# Nanobody contacts on the ribosomal protein S18 alanine acetyltransferase

The target is the gammaproteobacterial ribosomal-protein-S18p-alanine acetyltransferase, possibly a single domain of it: MNNPKTLSSLLIIDDQVLGYFVATHSPDSVDLLNICIHPEHQHQGLGTQLFDYLTQQLQALSLNTIFIEVRASNKSALLFYQKLGFNVIDSRKKYYSNGEDAKILRLQIR

The starting nanobody (VHH), numbered sequentially rather than by an antibody scheme, is: EVQLVESGGGLVQPGGSLRLSCAASGFTLSFATMAWFRQAPGKEREGVSGIALFNGKTYYADSVKGRFTISSDNAKNTVYLQMNSLRPEDTAVYYCARSDIIILSALKESFYPYWGKGTLVTVSS

Folding the sequences together gives this model.
Amino acid sequence: MNNPKTLSSLLIIDDQVLGYFVATHSPDSVDLLNICIHPEHQHQGLGTQLFDYLTQQLQALSLNTIFIEVRASNKSALLFYQKLGFNVIDSRKKYYSNGEDAKILRLQIR
Amino acid sequence: EVQLVESGGGLVQPGGSLRLSCAASGFTLSFATMAWFRQAPGKEREGVSGIALFNGKTYYADSVKGRFTISSDNAKNTVYLQMNSLRPEDTAVYYCARSDIIILSALKESFYPYWGKGTLVTVSS
């Protein structure tokens, strides 16, 4: 029986929660469900630091393939993930409840 | 089972030095945030120093900056606190603490769920 497991963390600076991620994984891949940095602290490299932490945990688990689903209109997230090395591999029409398409991105971290 | 064991405490004269050790078992340090806290007689426990091991970021309470240095040896699963220029006010039970989340500059007890039993440091003539 193949049950996904959850990986998550907070990012704490000066006693404040400034970011988090939530991911699930199976024996051979990872779905990044969300990664978020507090709006007032974006563009300071915190998202990259939080992602680096995630990838280190995944490497210790021998997991090297990450998928994420992003709204097609969310250009800032698409740019952020592409800067991290994700590539768009698919689009799914009318995936979200408002009828918006999803972009499916994949990263190999080895 | 997660265990944290402090050692290296003792009696030292003002101006002296001590090195505390925190030996960890039951987990690998590389994904932890580790910290030292202390509790002086009659006072609340306070944060001293911390280290986020995934990137090596260290942080210090203002009262110890320049005198104390936190470090780690991941091969030995051990975190250290080098304490120099000790003062009577540094007298306390020192505790090692661990968190499984990323803490880059916070010394609040609630972020650290795992604790050692402490080691006593006495700075006195």

The site comprises a target strand from Ser9 to Ile13, the loop at Asp14 and Asp15, and a helix face from Gln49 to Ala60. The binder's CDR3 pairs with the strand and reaches the loop, while its Phe31 (CDR1), Phe54 and Asn55 (CDR2) meet the helix. All structures and binding outcomes here come from computation, not experiment.

Each mutant is made from, and compared with, the best design so far, called the reference.

## CDR3 along the target strand

Here I103G+S105H is examined, and predicted binding is greatly diminished. In the reference, binder Ile103 packs against target Ile12, and binder Ser105 hydrogen-bonds to target Asp14. The mutant cannot be placed reliably, so its contacts are unknown. Glycine may loosen the strand and histidine may crowd the loop, but the effects cannot be separated.

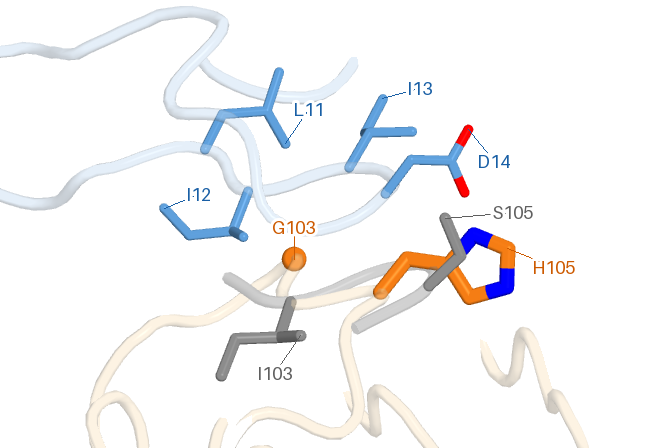
I103G+S105H overlaid on the reference pose near target Ile12 and Asp14, with old side chains gray, new ones orange and target residues blue. In every panel, a dashed line is a polar contact in that particular model; the description keeps to bonds found in a majority of the models.

With I101N in place, predicted binding is stronger, and this mutant becomes the reference. Binder Ile101 lies against target Leu10 and Ile12. Asparagine gives up Ile12 but stays on Leu10 and hydrogen-bonds to its backbone. A strand edge offers unpaired polar groups, which likely explains why a small amide suits this spot.

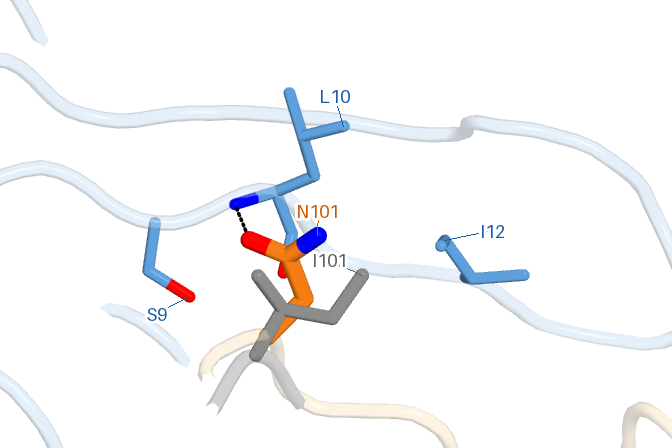
I101N beside target Ser9, Leu10 and Ile12.

## The Asp15 loop

F111Y is expected to leave the binder holding the target less tightly. Like the original phenylalanine, Tyr111 rests on target Ile12 and Asp15, and it adds a hydrogen bond to the Asp15 backbone. However, binder Leu104 loses target Leu11, so fitting the hydroxyl may cost packing further along CDR3.

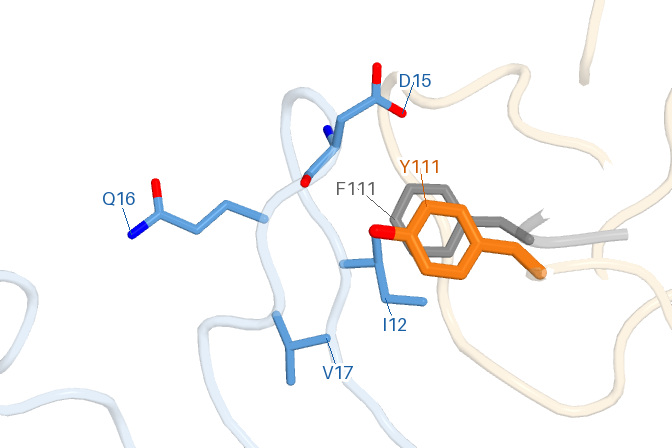
F111Y with target Ile12, Asp15, Gln16 and Val17.

Next is S30R+A106S, which enhances predicted binding and is carried forward. Binder residue 30 stays peripheral, grazing target Gln56 instead of Tyr53. Ser106 keeps alanine's contact with target Asp15 and adds a hydrogen bond, while binder Lys108 no longer packs there. A small hydroxyl is a plausible partner for the carboxylate, though neither edit is tested alone.

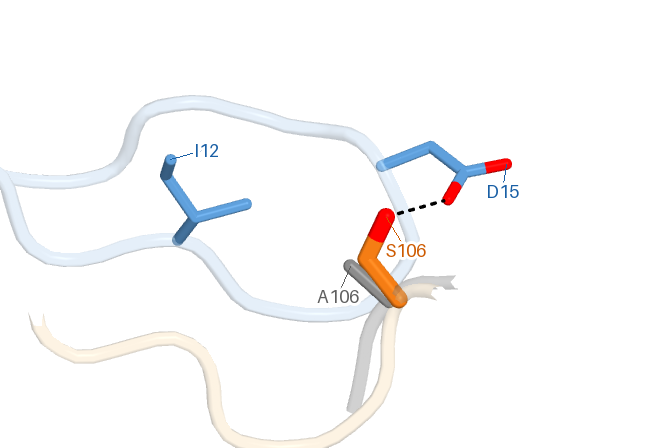
A106S beside target Ile12 and Asp15.

With F111L, modelled binding is weaker than for the reference. Leucine retains target Ile12 but loses Asp15, and binder Phe54 comes away from target Gln56. The smaller side chain seems unable to span the surface that the ring covers.

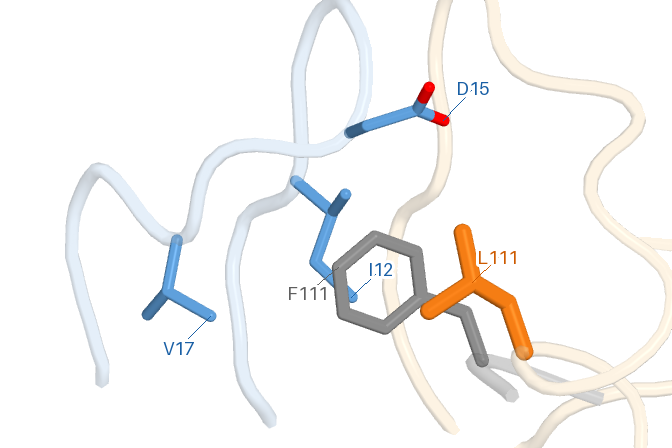
F111L with target Ile12, Asp15 and Val17.

## The helix face and the strand beside it

F54L+S105Q is predicted to leave the binder attached far less tightly. In the reference, binder Phe54 lies on target Tyr53 and Gln56, and binder Ser105 bonds to target Asp14. No dependable pose emerges for the mutant. Removing the ring, lengthening the serine or both could be responsible.

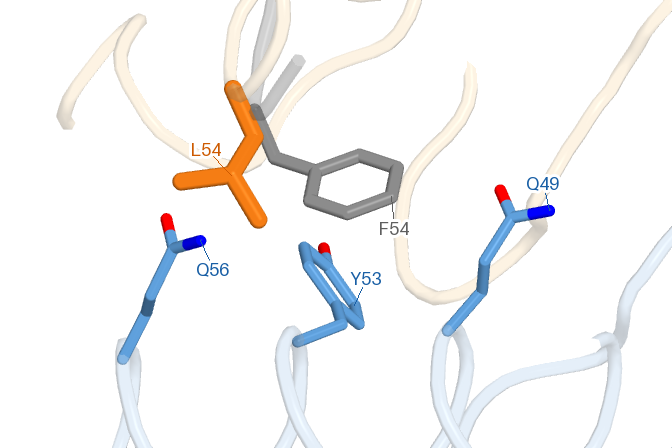
F54L overlaid on the reference pose near target Gln49, Tyr53 and Gln56.

The edit I102Q diminishes predicted binding. Binder Ile102 sits between strand and helix, against target Leu11, Leu50 and Tyr53, with backbone hydrogen bonds to Ser9, Leu10 and Ile12. Glutamine trades all of this for contact with Leu10 and a backbone bond to Tyr53.

The pairing appears to slip: binder Ile103 now pairs with target Leu10, and binder Asp100 and Asn101 lose their hydrogen bonds. A polar amide probably fits poorly in this hydrophobic groove.

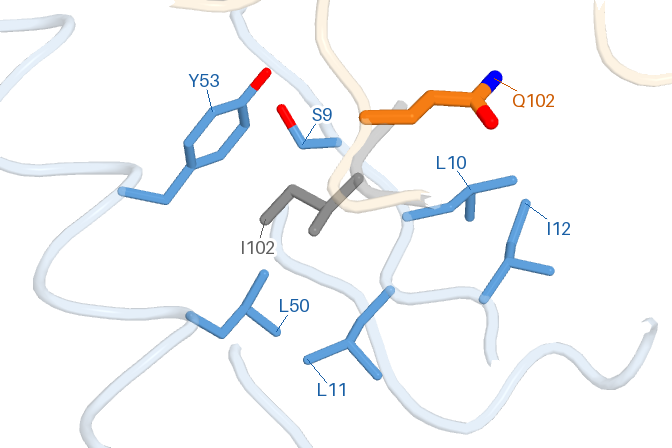
I102Q among target Ser9, Leu10, Leu11, Ile12, Leu50 and Tyr53.

With F31L+S106I in place, computed binding is weaker. Binder Leu31 keeps target Tyr53, Gln56 and Gln57 but falls short of Ala60, which phenylalanine reaches. Ile106 touches target Asp14 and Asp15 without serine's hydrogen bond. Binder Leu104 also loses target Leu11, and binder Ser105 loses a bond to Asp14. Either edit could account for the decline.

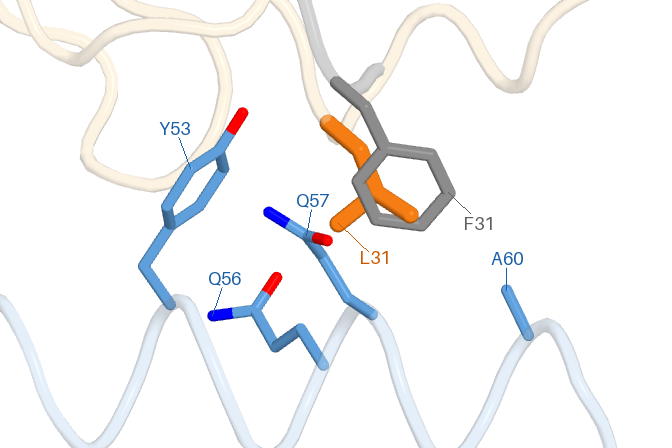
F31L against target Tyr53, Gln56, Gln57 and Ala60.

F54P+L104Y should, by the prediction, loosen the binder's hold. Binder Pro54 keeps target Tyr53 but loses Gln56. Tyr104 preserves leucine's packing on target Leu11 and Ile13 and adds hydrogen bonds to Gln49 and the Asp14 backbone, while binder Ser105 loses a bond to Asp14. Reduced helix coverage may outweigh the additions, but the pair does not reveal what Tyr104 would do alone.

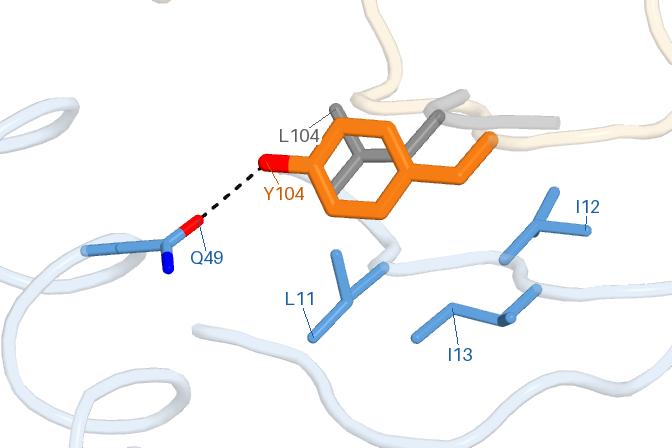
L104Y with target Leu11, Ile12, Ile13 and Gln49.

## CDR3 side chains around Asp15

Here F111I is examined, and modelled binding is diminished. Isoleucine only brushes target Ile12 and misses Asp15. Binder Lys108 regains Asp15, but binder Phe31 loses its packing on target Tyr53. Together with the leucine and tyrosine mutants, this suggests that position 111 prefers a plain aromatic ring.

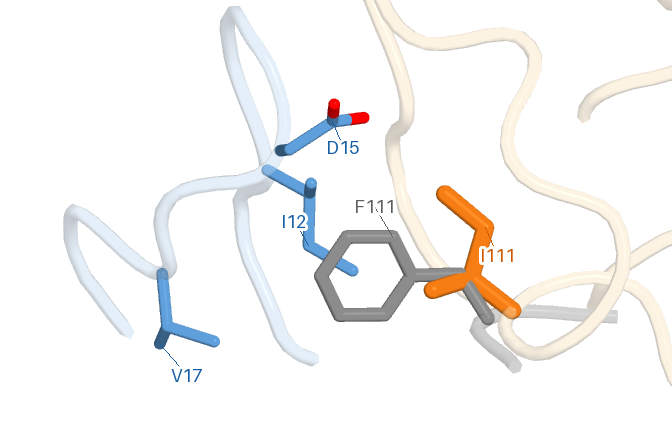
F111I with target Ile12, Asp15 and Val17.

With K108L, predicted binding is far weaker than for the reference. Binder Lys108 hardly meets target Asp15, whereas leucine packs against it, so the contacts do not explain the drop. Losing a positive charge near an acidic loop is one possibility.

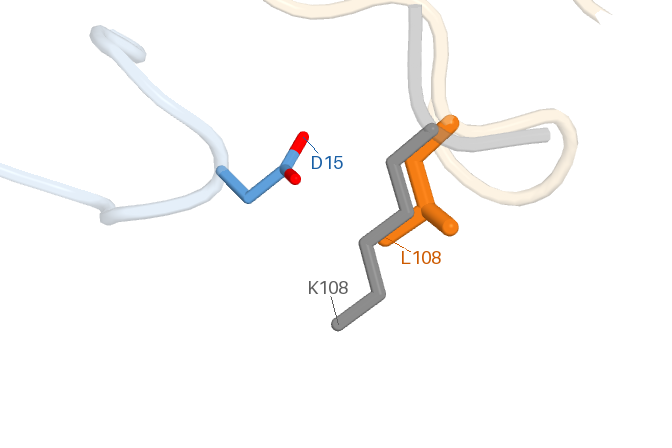
K108L beside target Asp15.

S106K is expected to leave the binder gripping less tightly. Lysine still packs on target Asp15 and replaces serine's hydrogen bond with a salt bridge. Although the charges match, immobilizing and desolvating a long side chain may cost more than the pairing returns.

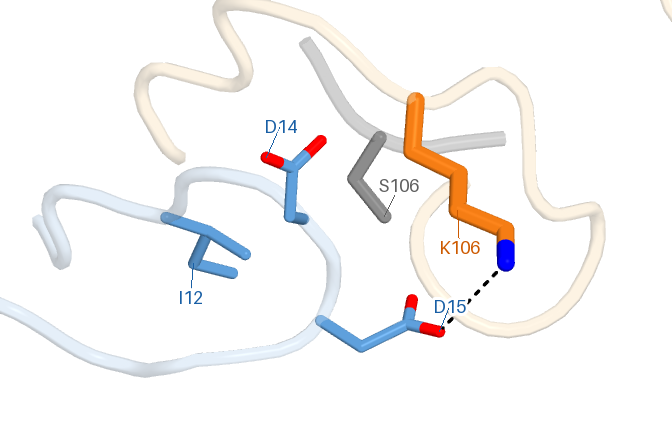
S106K with target Ile12, Asp14 and Asp15.

## CDR2 and the length of CDR3

The pair F54Y+S105W diminishes predicted binding. Binder Tyr54 keeps target Tyr53 and Gln56, adds Asp52 and hydrogen-bonds to the Gln49 backbone. Trp105 touches target Ile13 but forfeits all of serine's bonds to Asp14. Binder Leu104 takes up backbone pairing with Asp14 and loses target Leu11. The contacts cast more suspicion on the tryptophan, though neither edit is isolated.

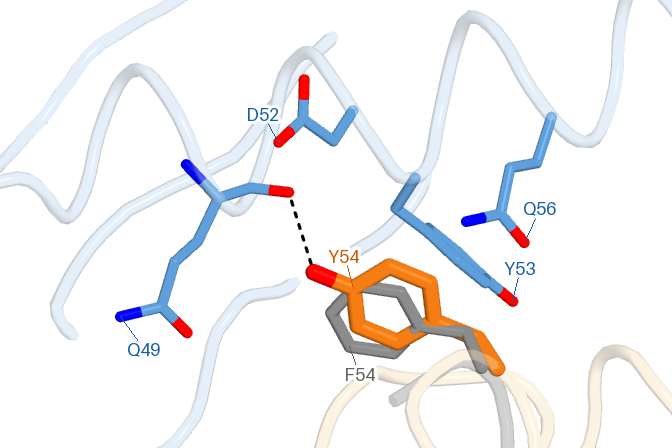
F54Y against target Gln49, Asp52, Tyr53 and Gln56.

With D100S in place, predicted binding is about the same, and the reference is kept. Binder residue 100 hydrogen-bonds to target Tyr53 through its backbone, which serine does as readily as aspartate.

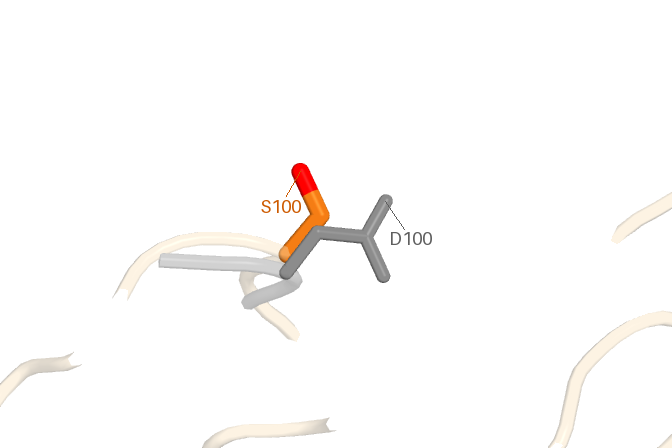
D100S, with no target residue close enough to be drawn.

S106Y is predicted to leave the binder holding on far less tightly. Tyrosine packs on target Asp14 and Asp15 but lacks serine's hydrogen bond. New polar contacts appear, including a salt bridge from binder Lys108 to Asp15, yet binder Phe31 loses target Gln57 and binder Leu104 loses target Leu11. The ring may shift the whole fit, consistent with the other large residues tried at 106.

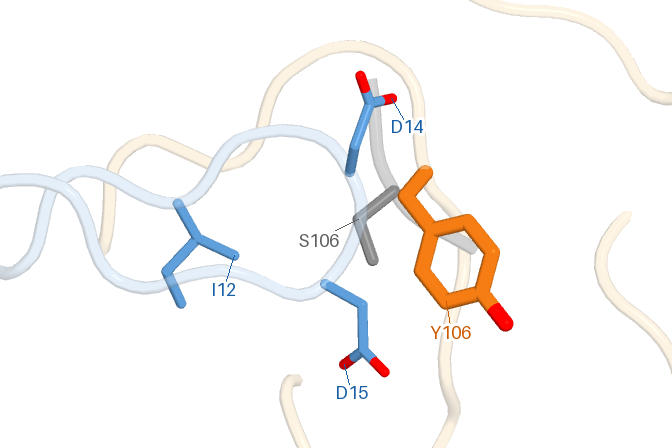
S106Y with target Ile12, Asp14 and Asp15.

Here I102V is examined. Computed binding is essentially unaffected, and the edit is not carried forward. Valine keeps isoleucine's backbone bonds and its packing on target Leu11, Leu50 and Tyr53, so the groove apparently tolerates a slightly smaller hydrophobic residue.

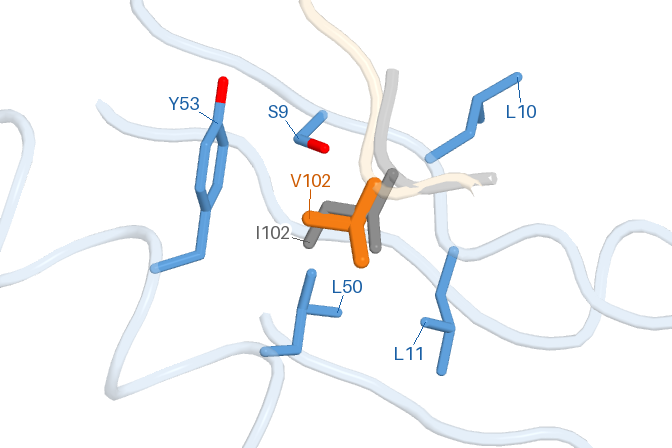
I102V among target Ser9, Leu10, Leu11, Leu50 and Tyr53.

With I102L, predicted binding is stronger, and this mutant becomes the reference. Leucine preserves the backbone bonds and the packing on target Leu11 and Tyr53 but gives up Leu50, while binder Phe54 gains target Asp52. Its different branching may let the binder settle better against the helix, although the contacts alone do not establish why.

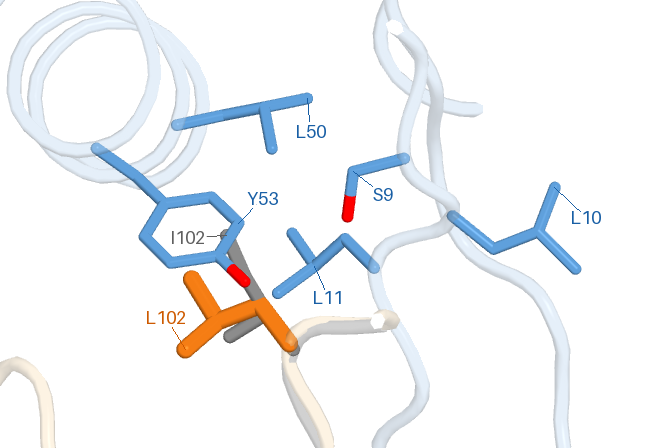
I102L among target Ser9, Leu10, Leu11, Leu50 and Tyr53.

## The whole interface

The best design overall carries S30R+I101N+I102L+A106S. Its interface is modelled with confidence, and it is predicted to bind far better than the starting nanobody.

Its sequence is: EVQLVESGGGLVQPGGSLRLSCAASGFTLRFATMAWFRQAPGKEREGVSGIALFNGKTYYADSVKGRFTISSDNAKNTVYLQMNSLRPEDTAVYYCARSDNLILSSLKESFYPYWGKGTLVTVSS

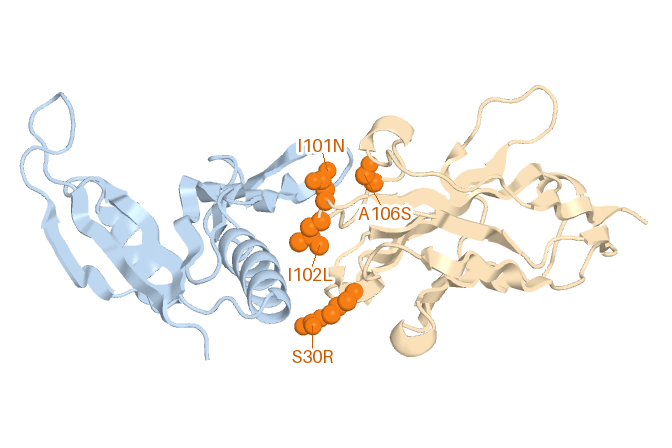
The final complex, with the target pale blue, the binder pale orange and side chains that differ from the start as orange spheres.

## What the target wants

The predictions favor a CDR3 whose backbone pairs with the target from Leu10 to Asp14, through binder residues 102, 104 and 105. Along it, they favor asparagine at 101 to reach the Leu10 backbone and an aliphatic residue at 102, with leucine ahead of isoleucine and valine. Binder Ile103 and Leu104 cover the strand's hydrophobic side chains, while position 100 accepts serine as well as aspartate.

At the acidic loop, the favored design has serines at binder positions 105 and 106, lysine at 108, and Phe111 across target Ile12, Asp15 and Val17. On the helix, it keeps binder Phe31 and Phe54 around target Tyr53 and Gln56, with binder Asn55 bonded to target Gln49. Evidence for positions 30, 31, 54 and 103 to 105 comes only from paired edits, and Asn55 is never varied.

The predictions disfavor glutamine at 102, large side chains at 106 and probably 105, leucine at 108, and tyrosine, leucine or isoleucine at 111. An added hydrogen bond or salt bridge is no guarantee of better predicted binding, especially when packing is lost elsewhere.